The target is a DUF3842 family protein from Sporolactobacillus, or possibly one domain of it: MKIAVMDGQGAGLGQTLIKKMRQNLPGDWIIIALGTNTCGTSKMVRSGATIGMSGEKAFCAFCRREAIDCIIAPIGILQPGSIHGEITESMTHAFTQLSCKKYILPVHHPKLLIPCTADIPIKQFIDDIITDLKKVCS

The starting binder is a 77-residue minibinder: SIKERLEKLYDIVLDMQFDLIDILTIIRDEEEEEDDDDDKEKLEKLKKKVIEEQNVLEKFNEKLEKMIEKEEEKEKQ

Predicted structure:
Amino acid sequence: MKIAVMDGQGAGLGQTLIKKMRQNLPGDWIIIALGTNTCGTSKMVRSGATIGMSGEKAFCAFCRREAIDCIIAPIGILQPGSIHGEITESMTHAFTQLSCKKYILPVHHPKLLIPCTADIPIKQFIDDIITDLKKVCS
Amino acid sequence: SIKERLEKLYDIVLDMQFDLIDILTIIRDEEEEEDDDDDKEKLEKLKKKVIEEQNVLEKFNEKLEKMIEKEEEKEKQ
């Protein structure tokens, strides 16, 4: 399996997700951290990602060039201007053009509201993703 | 311009990062099929080296981004 994890800012969500992936999924899976900045990317690598790449240009090129089994990203990837302006139109376009399975983490977003998700802890969404990944690989 | 040259260098390094991802994928696949413990150990060592080189290139691109930002600031002056 070759999986990308995208996150913005300090990558707190991405760090938590990657730690749980390494605890529950096969150790030989390639996990590529795609941060909006090098600080967040480095934290994701220290949390267990195999490698990291940072920034808009790297993200868009990655989506264009790499064949991956799935990508996990916060809901803000779907809306340019999200994550304190870190998400660009090019990033949203590149993400939506990916043909792989996409797991969207429905974290708080001021404009993208998904009914029935507001009271669900982030931990539950991460656990559901991990459970689903176990089924697909097996 | 200096900015254009730095951007071209950034693109070259980015292409090298993608080459390393391809190599990493091949090593992982070979490691899964290898039965000899000595040959598995050699593949694991090579994998770690590829990962380290990827990390070095990522740090280098961080420096290039900062240099490009400095050139953009000069153009605004």
């Amino acid at each position: 399996m070759k999986i990308a994890v995208m996150d913005g800012q300090g990558a707190g969500l991405g760090q938590t997700l990657i730690k749980k992936m390494r605890q529950n999924l096969p150790g030989d899976w390639i996990i590529i951290a795609l941060g909006t900045n090098t600080c967040g990317t480095s934290k994701m690598v220290r949390s267990g990602a195999t490698i990291g790449m940072s920034g808009e240009k790297a993200f868009c090129a990655f989506c264009r060039r790499e064949a991956i089994d799935c990508i996990i990203a916060p809901i803000g990837i779907l809306q340019p201007g999200s994550i304190h302006g870190e998400i660009t139109e090019s990033m949203t376009h590149a993400f939506t053009q990916l043909s792989c399975k996409k797991y969207i983490l429905p974290v708080h977003h001021p404009k993208l509201l998904i009914p029935c998700t507001a009271d669900i802890p982030i931990k539950q969404f991460i656990d559901d993703i991990i459970t689903d990944l176990k089924k697909v690989c097996s | 311009s200096i900015k254009e040259r730095l951007e071209k260098l950034y693109d070259i390094v980015l292409d090298m990062q993608f080459d390393l991802i391809d190599i990493l994928t091949i090593i992982r696949d070979e490691e899964e099929e290898e039965d000899d413990d000595d040959d598995k150990e050699k593949l694991e060592k090579l994998k770690k080296k590829v990962i380290e080189e990827q990390n070095v290139l990522e740090k280098f691109n961080e420096k290039l981004e900062k240099m490009i930002e400095k050139e953009e600031e000069k153009e605004k002056q």

The site on the target spans strands (including Lys2, Ile30, Ile51, Met53 and Ser54), helices (Thr38, Lys57, Ala58, Ala61, Phe62 and Arg65) and loops (including Asp28 and Glu66). The binder lays two helices across it. The first supplies residues such as Leu14, Phe18 and Ile21, and the second supplies Gln54, Glu58 and Glu62. All structures here are models, and the effects on binding are predicted from those models, not measured. Every substitution is in the binder, and each mutant is built on and compared with the incumbent, the best design so far.

Asp11Trp/Gln17Val/Ile21Arg is predicted to be very harmful. In the starting design, these first-helix residues form a salt bridge to target Lys57 (Asp11), rest on target Met53 (Gln17) and lie against target Ile51, Phe62 and Glu66 (Ile21). The mutant cannot be placed reliably, so its contacts are unknown. Removing a charge pair while pushing arginine into a largely nonpolar patch could explain the loss, but the effects cannot be separated.

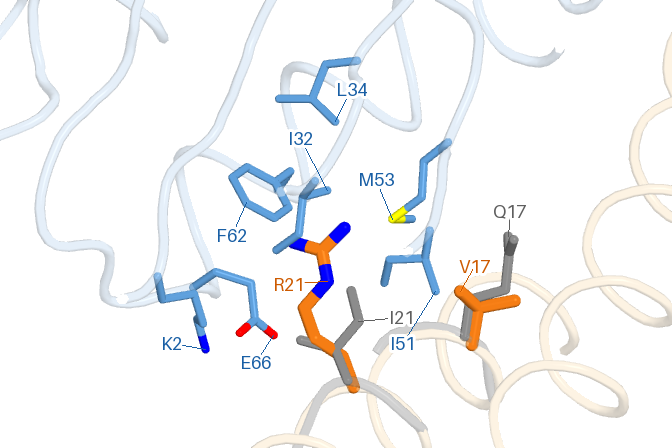
Ile21Arg and Gln17Val, laid onto the earlier design's pose near target Ile51, Met53, Phe62 and Glu66, with old side chains gray, new ones orange and target residues blue. The close-ups each come from a single predicted structure, whose polar contacts are dashed; only those that persist from model to model count as bonds in the text.

With Asp11Tyr/Leu14Phe, predicted binding is reduced. Binder Leu14 sits on target Ala58, and the larger phenylalanine also reaches Met53, Lys57 and Ala61. Tyr11, however, only grazes the lysine that aspartate paired with. The broader contact may not repay the lost salt bridge, or the ring may itself fit poorly.

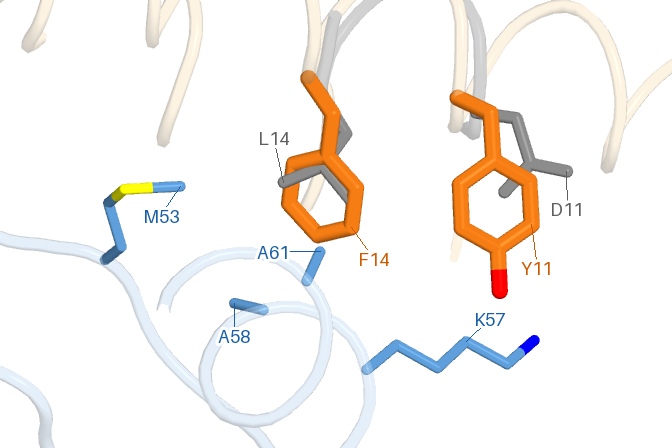
Leu14Phe and Asp11Tyr beside target Met53, Lys57, Ala58 and Ala61.

Phe18Tyr is computed to be strongly unfavorable. Binder Phe18 nestles among target Met53, Ala61, Phe62, Arg65 and Glu66. Tyrosine keeps these neighbors and adds hydrogen bonds to the backbone of target Ala58 and Phe62, so the contacts alone do not explain the result. Perhaps burying a hydroxyl in this snug pocket costs more than its bonds return.

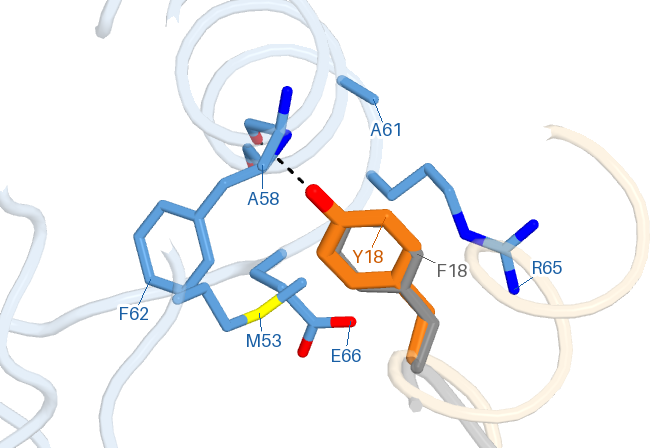
Phe18Tyr among target Met53, Ala58, Ala61, Phe62, Arg65 and Glu66.

Computed binding goes down with Glu58Leu. On the binder's second helix, Glu58 lies against target Met53 and hydrogen-bonds to both the backbone and side chain of target Ser54. Leucine touches target Thr41 and Gly52 instead and cannot make those bonds. Since it is the only substitution, the comparison suggests that this spot needs a polar partner.

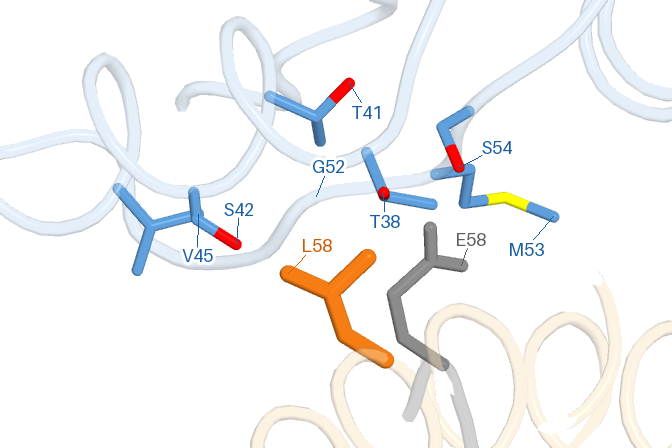
Glu58Leu near target Thr41, Gly52, Met53 and Ser54.

Tyr10His/Glu65Met is predicted to be helpful, and this mutant becomes the incumbent. Histidine stays against target Lys57, as tyrosine did, while methionine settles onto target Ser54, which the glutamate hardly reached. Lys57 also gains a contact with binder Leu14 and a hydrogen bond to the backbone of binder Glu7. Closer seating at this end is a plausible cause, though neither substitution can claim it alone.

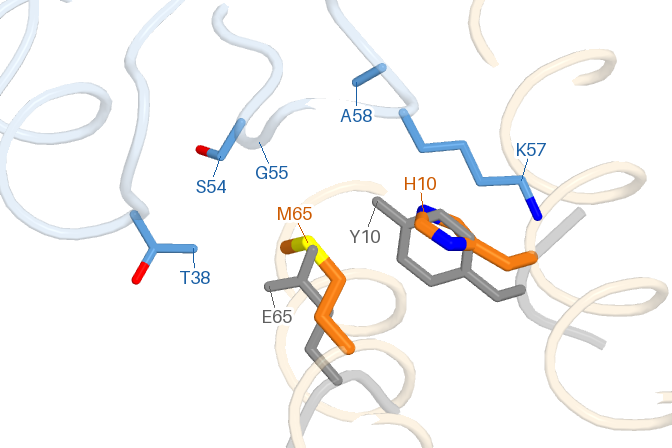
Tyr10His and Glu65Met with target Thr38, Ser54, Lys57 and Ala58.

Predicted binding is improved by Gln54His, which is also carried forward. The glutamine, on the binder's second helix, leans on target Ile51, whereas histidine covers both Ile51 and Met53. Its flat ring probably fills the space over this strand better while remaining polar enough to face water.

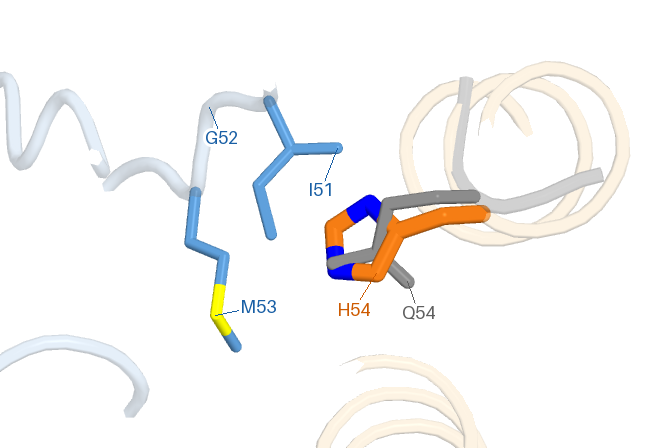
Gln54His beside target Ile51, Gly52 and Met53.

Asp29Lys/Glu32Asn/Lys45Ala leaves predicted binding essentially unchanged, so the incumbent stays. Binder positions 29 and 45 have no lasting contact with the target before or after. Asn32 removes a negative charge close to target Asp28 but only brushes that residue, and binder Arg28 loses its hydrogen bond to the backbone of target Met1. Small gains and losses may cancel.

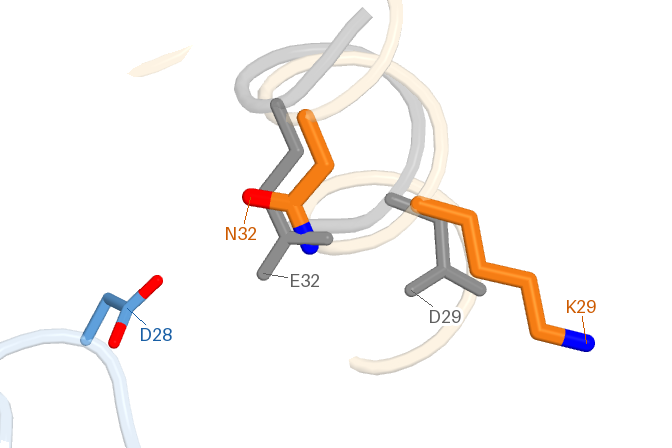
Glu32Asn and Asp29Lys, shown with target Asp28.

Ile21Met/Arg28Asn/Glu58His is computed to be unfavorable. Met21 keeps the isoleucine's contacts with target Ile32, Ile51 and Glu66 and adds Phe62. Asn28 trades a backbone hydrogen bond at target Met1 for one at target Asp28. His58 still bonds to the side chain of target Ser54 but no longer to its backbone, and binder His54 slips off target Met53. The weaker hold on that strand is a likely contributor.

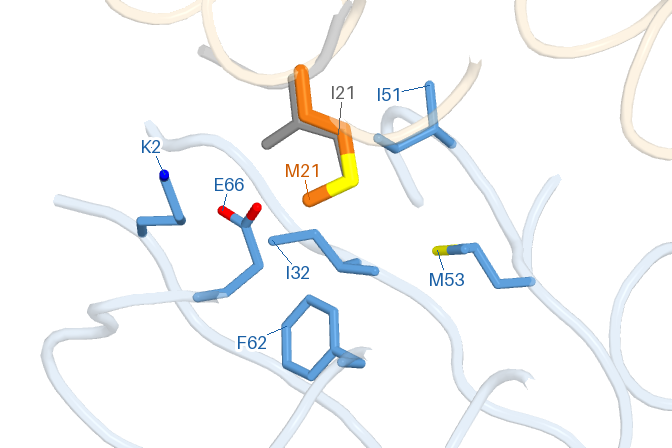
Ile21Met among target Ile32, Ile51, Met53, Phe62 and Glu66.

Computed binding goes down sharply with Phe18His/Glu58Leu. His18 hydrogen-bonds to target Glu66 and still touches Arg65, but gives up the phenylalanine's contacts with Met53, Ala61 and Phe62. Leu58 again forfeits the bonds to target Ser54. The loss exceeds that seen earlier for Glu58Leu alone, suggesting that a smaller, polar ring serves the pocket poorly.

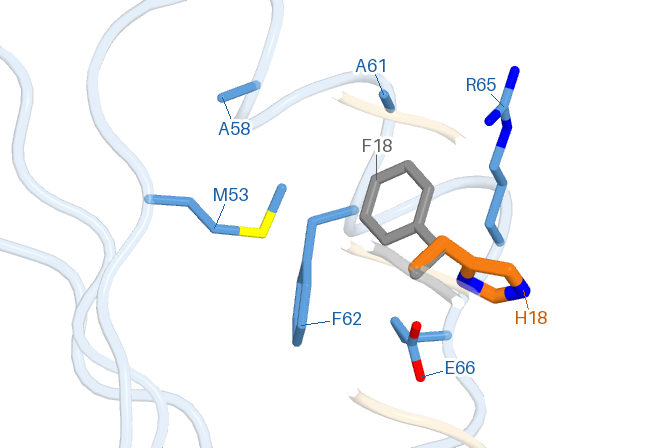
Phe18His with target Met53, Ala61, Phe62, Arg65 and Glu66.

For Asp11Gly/Thr25Ile/Glu58Leu, predicted binding is greatly reduced. Gly11 has no side chain to pair with target Lys57, and glycine also tends to loosen a helix. Ile25 replaces the threonine's hydrogen bond to target Lys2 with nonpolar contact against Lys2 and Ile30, while Leu58 cannot bond to target Ser54. Polar links vanish all along the interface, and the costs probably add up.

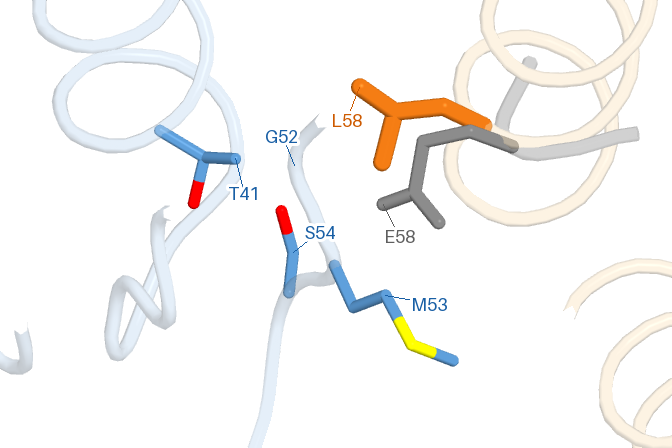
Glu58Leu next to target Thr41, Gly52, Met53 and Ser54.

Leu14Val/His54Phe is predicted to be harmful. Binder Leu14 rests on target Lys57 and Ala58, but the shorter valine loses both and only skims Met53 and Ala61. The backbone bond from binder Glu7 to that lysine also disappears. Phe54 covers target Ile51 and Met53 just as histidine does, so the contacts point toward position 14, although they cannot clear the phenylalanine.

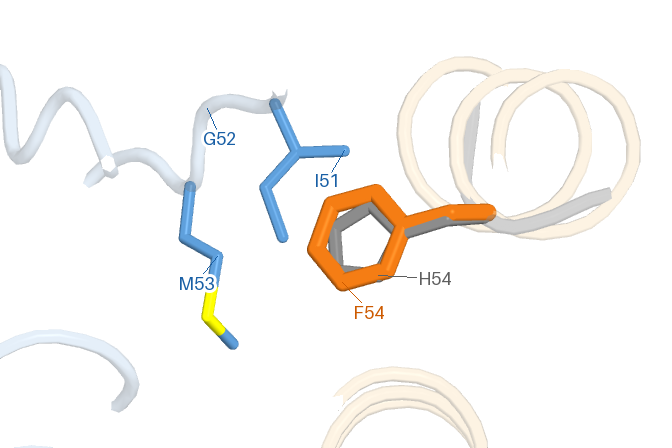
His54Phe over target Ile51, Gly52 and Met53.

Glu32Asn/Asp35Thr/Val56Arg is computed to be favorable and becomes the incumbent. At the end of the first helix, Asn32 now hydrogen-bonds to target Asp28, replacing a repulsion between like charges. Binder Arg28 gains a bond to the backbone of the same aspartate, and binder Leu24 regains contact with target Ile30. Positions 35, in the binder's loop, and 56, on its second helix, make no persistent contact before or after. Because Glu32Asn brought no gain in its earlier combination, these partners may matter indirectly, perhaps through shape or overall charge.

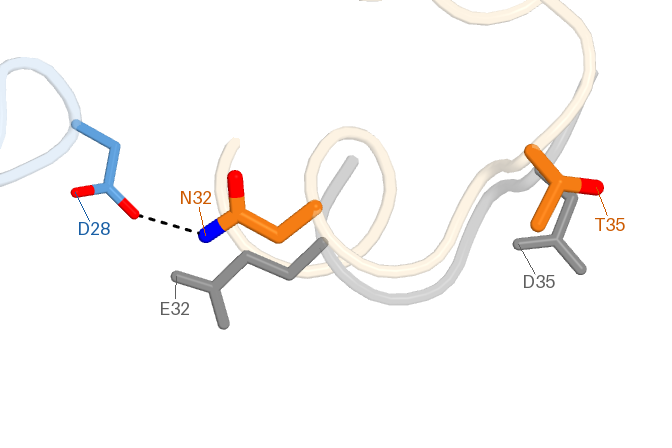
Glu32Asn and Asp35Thr, shown with target Asp28.

Glu7Gln/Glu62Asp is predicted to be harmless but no help, and is not kept. Gln7 loses the backbone hydrogen bond to target Lys57, while the shorter Asp62 still reaches target Thr38. These outlying positions seem to have some latitude.

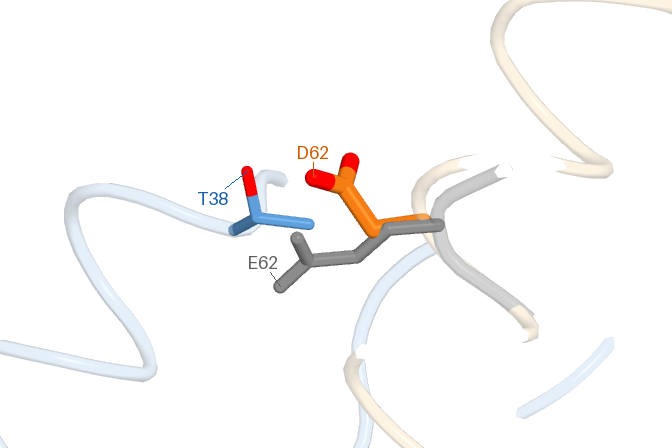
Glu62Asp beside target Thr38.

With Met16Tyr/Leu57Ala, computed binding holds roughly level, and the incumbent stands. Neither binder position, one on each helix, engages the target consistently with either side chain. That probably explains why such large changes in size matter so little at the interface.

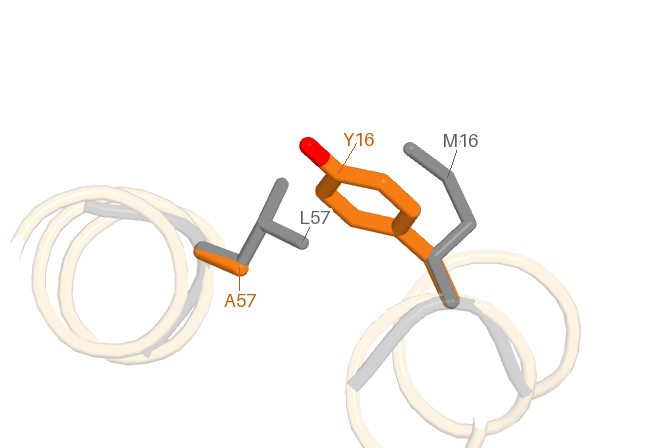
Met16Tyr and Leu57Ala, with no target residue close enough to be drawn.

Predicted binding is much reduced by Leu24Trp/Glu58Phe. Trp24 keeps the leucine's contact with target Ile30 and extends to Thr50. Phe58 spreads across target Thr38, Thr41, Gly52 and Met53 but makes no hydrogen bonds to Ser54. Elsewhere, binder Ile51 parts from target Ile51, and binder Arg28 from target Ile30. The bulky rings may prop the surfaces apart, compounding the loss of the polar anchor.

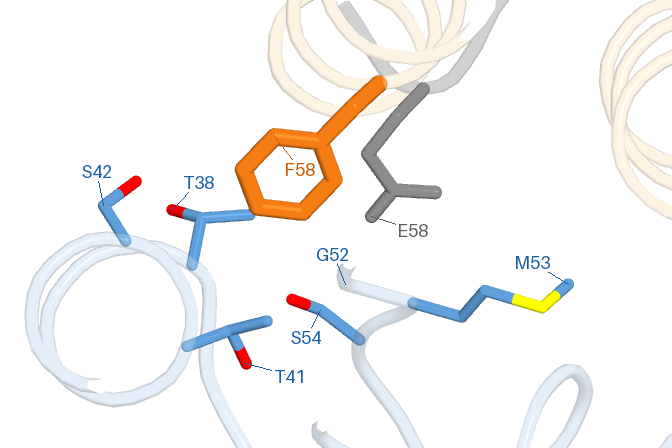
Glu58Phe near target Thr38, Thr41, Gly52, Met53 and Ser54.

Phe60Leu/Glu73Ala/Lys76Arg is computed to be about neutral and is not retained. All three positions lie on the binder's second helix, and neither the old nor the new side chains keep up any contact with the target, which fits the flat result.

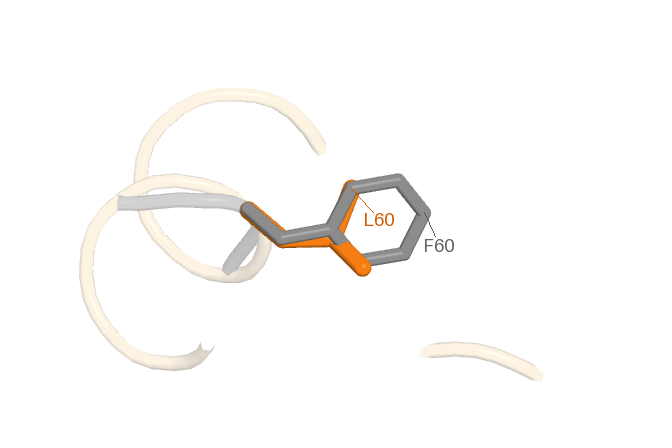
Phe60Leu, with no target residue near enough to appear.

Arg28Gln leaves predicted binding about unchanged, and the arginine stays. Binder Arg28 hydrogen-bonds to the backbone of target Met1 and Asp28 and lies against Asp28 and Ile30. Glutamine keeps only the touch on Asp28, while a salt bridge appears between binder Asp15 and target Arg65. The arginine's bonds thus look dispensable, possibly because water competes well at the rim.

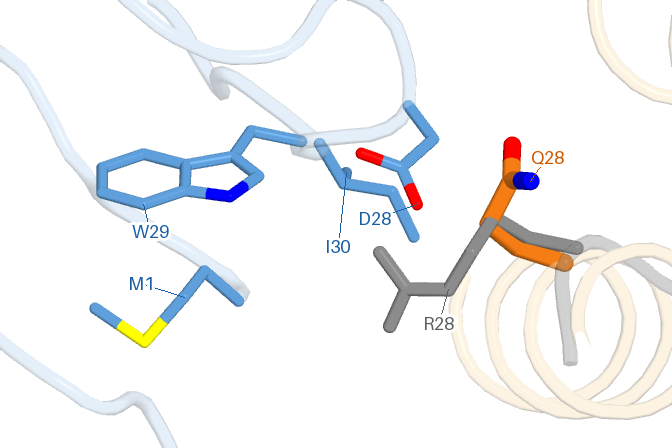
Arg28Gln with target Met1, Asp28, Trp29 and Ile30.

Computed binding goes down with Arg28Glu/Ile51Val. Glu28 loses the arginine's backbone bonds and puts a negative charge beside target Asp28, and binder Asn32 stops bonding to that aspartate. Binder Val51 still touches target Ile51 but no longer Thr50. Since neutral glutamine is tolerated at position 28, repulsion is a reasonable suspect, though the smaller valine may share the blame.

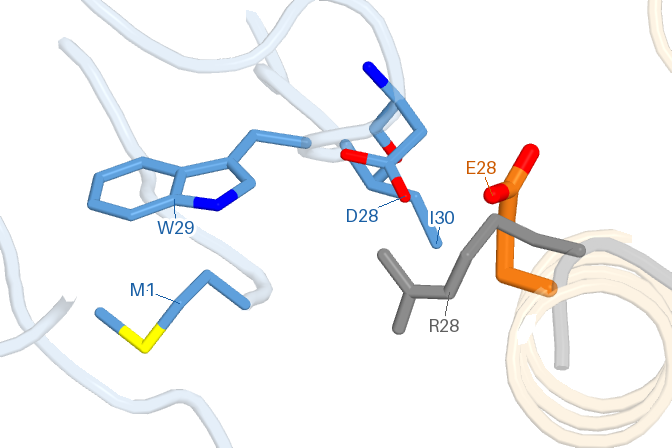
Arg28Glu near target Met1, Asp28, Trp29 and Ile30.

Glu7Arg/Phe18Pro/Glu58Leu is predicted to be severely harmful. Arg7 loses touch with target Lys57, Leu58 lacks the bonds to target Ser54, and Pro18 leaves the phenylalanine's pocket, touching target Lys57 and bonding through its backbone to Arg65. The whole binder shifts, pulling His10, Asp11 and Leu14 off the target lysine. Proline probably both removes an anchor and distorts the first helix, although it is not tested alone.

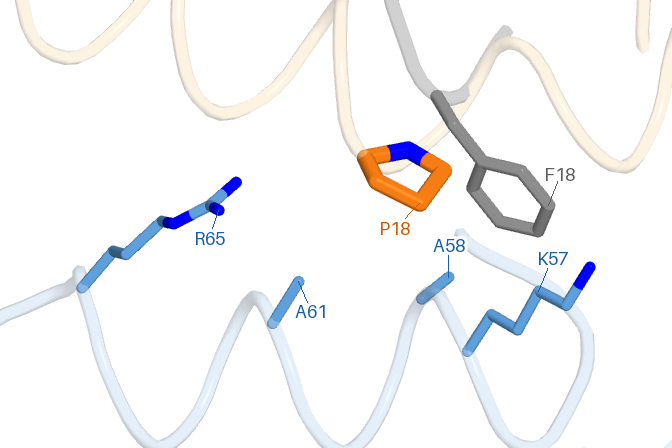
Phe18Pro near target Lys57, Ala58, Ala61 and Arg65, with the old binder laid onto the new pose.

The best design overall carries Tyr10His/Glu32Asn/Asp35Thr/Gln54His/Val56Arg/Glu65Met. Its interface is modelled with confidence, and its predicted binding is greatly improved over the start.

Its sequence is: SIKERLEKLHDIVLDMQFDLIDILTIIRDEENEETDDDDKEKLEKLKKKVIEEHNRLEKFNEKLMKMIEKEEEKEKQ

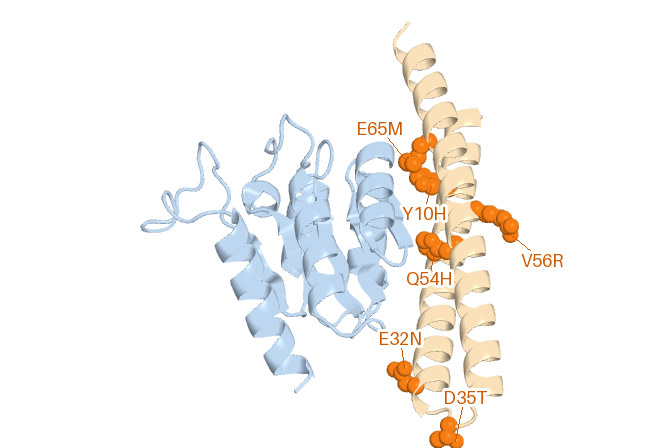
The whole final complex, with the target pale blue, the binder pale orange and side chains that differ from the start as orange spheres.

The predictions favor a nonpolar core with well-placed polar anchors. The clearest preferences are phenylalanine at binder position 18, in the pocket lined by target Met53, Ala61 and Phe62, and glutamate at position 58, bonding to target Ser54. Histidine at position 54 is favored over glutamine for covering target Ile51 and Met53. With less certainty, since they change only in combinations, the models prefer aspartate at binder position 11 for target Lys57, leucine at 14 for target Ala58, and isoleucine at 21 for the nonpolar strand surface. His10 and Met65 are favored as a pair, and Asn32 together with Thr35 and Arg56.

The predictions argue against tyrosine, histidine or proline at binder position 18, against nonpolar replacements at 58, and, more tentatively, against negative charge near target Asp28. Added bulk and extra hydrogen bonds do not reliably raise computed binding: on this target, the predictions favor side chains that match the size and polarity of the spot they occupy.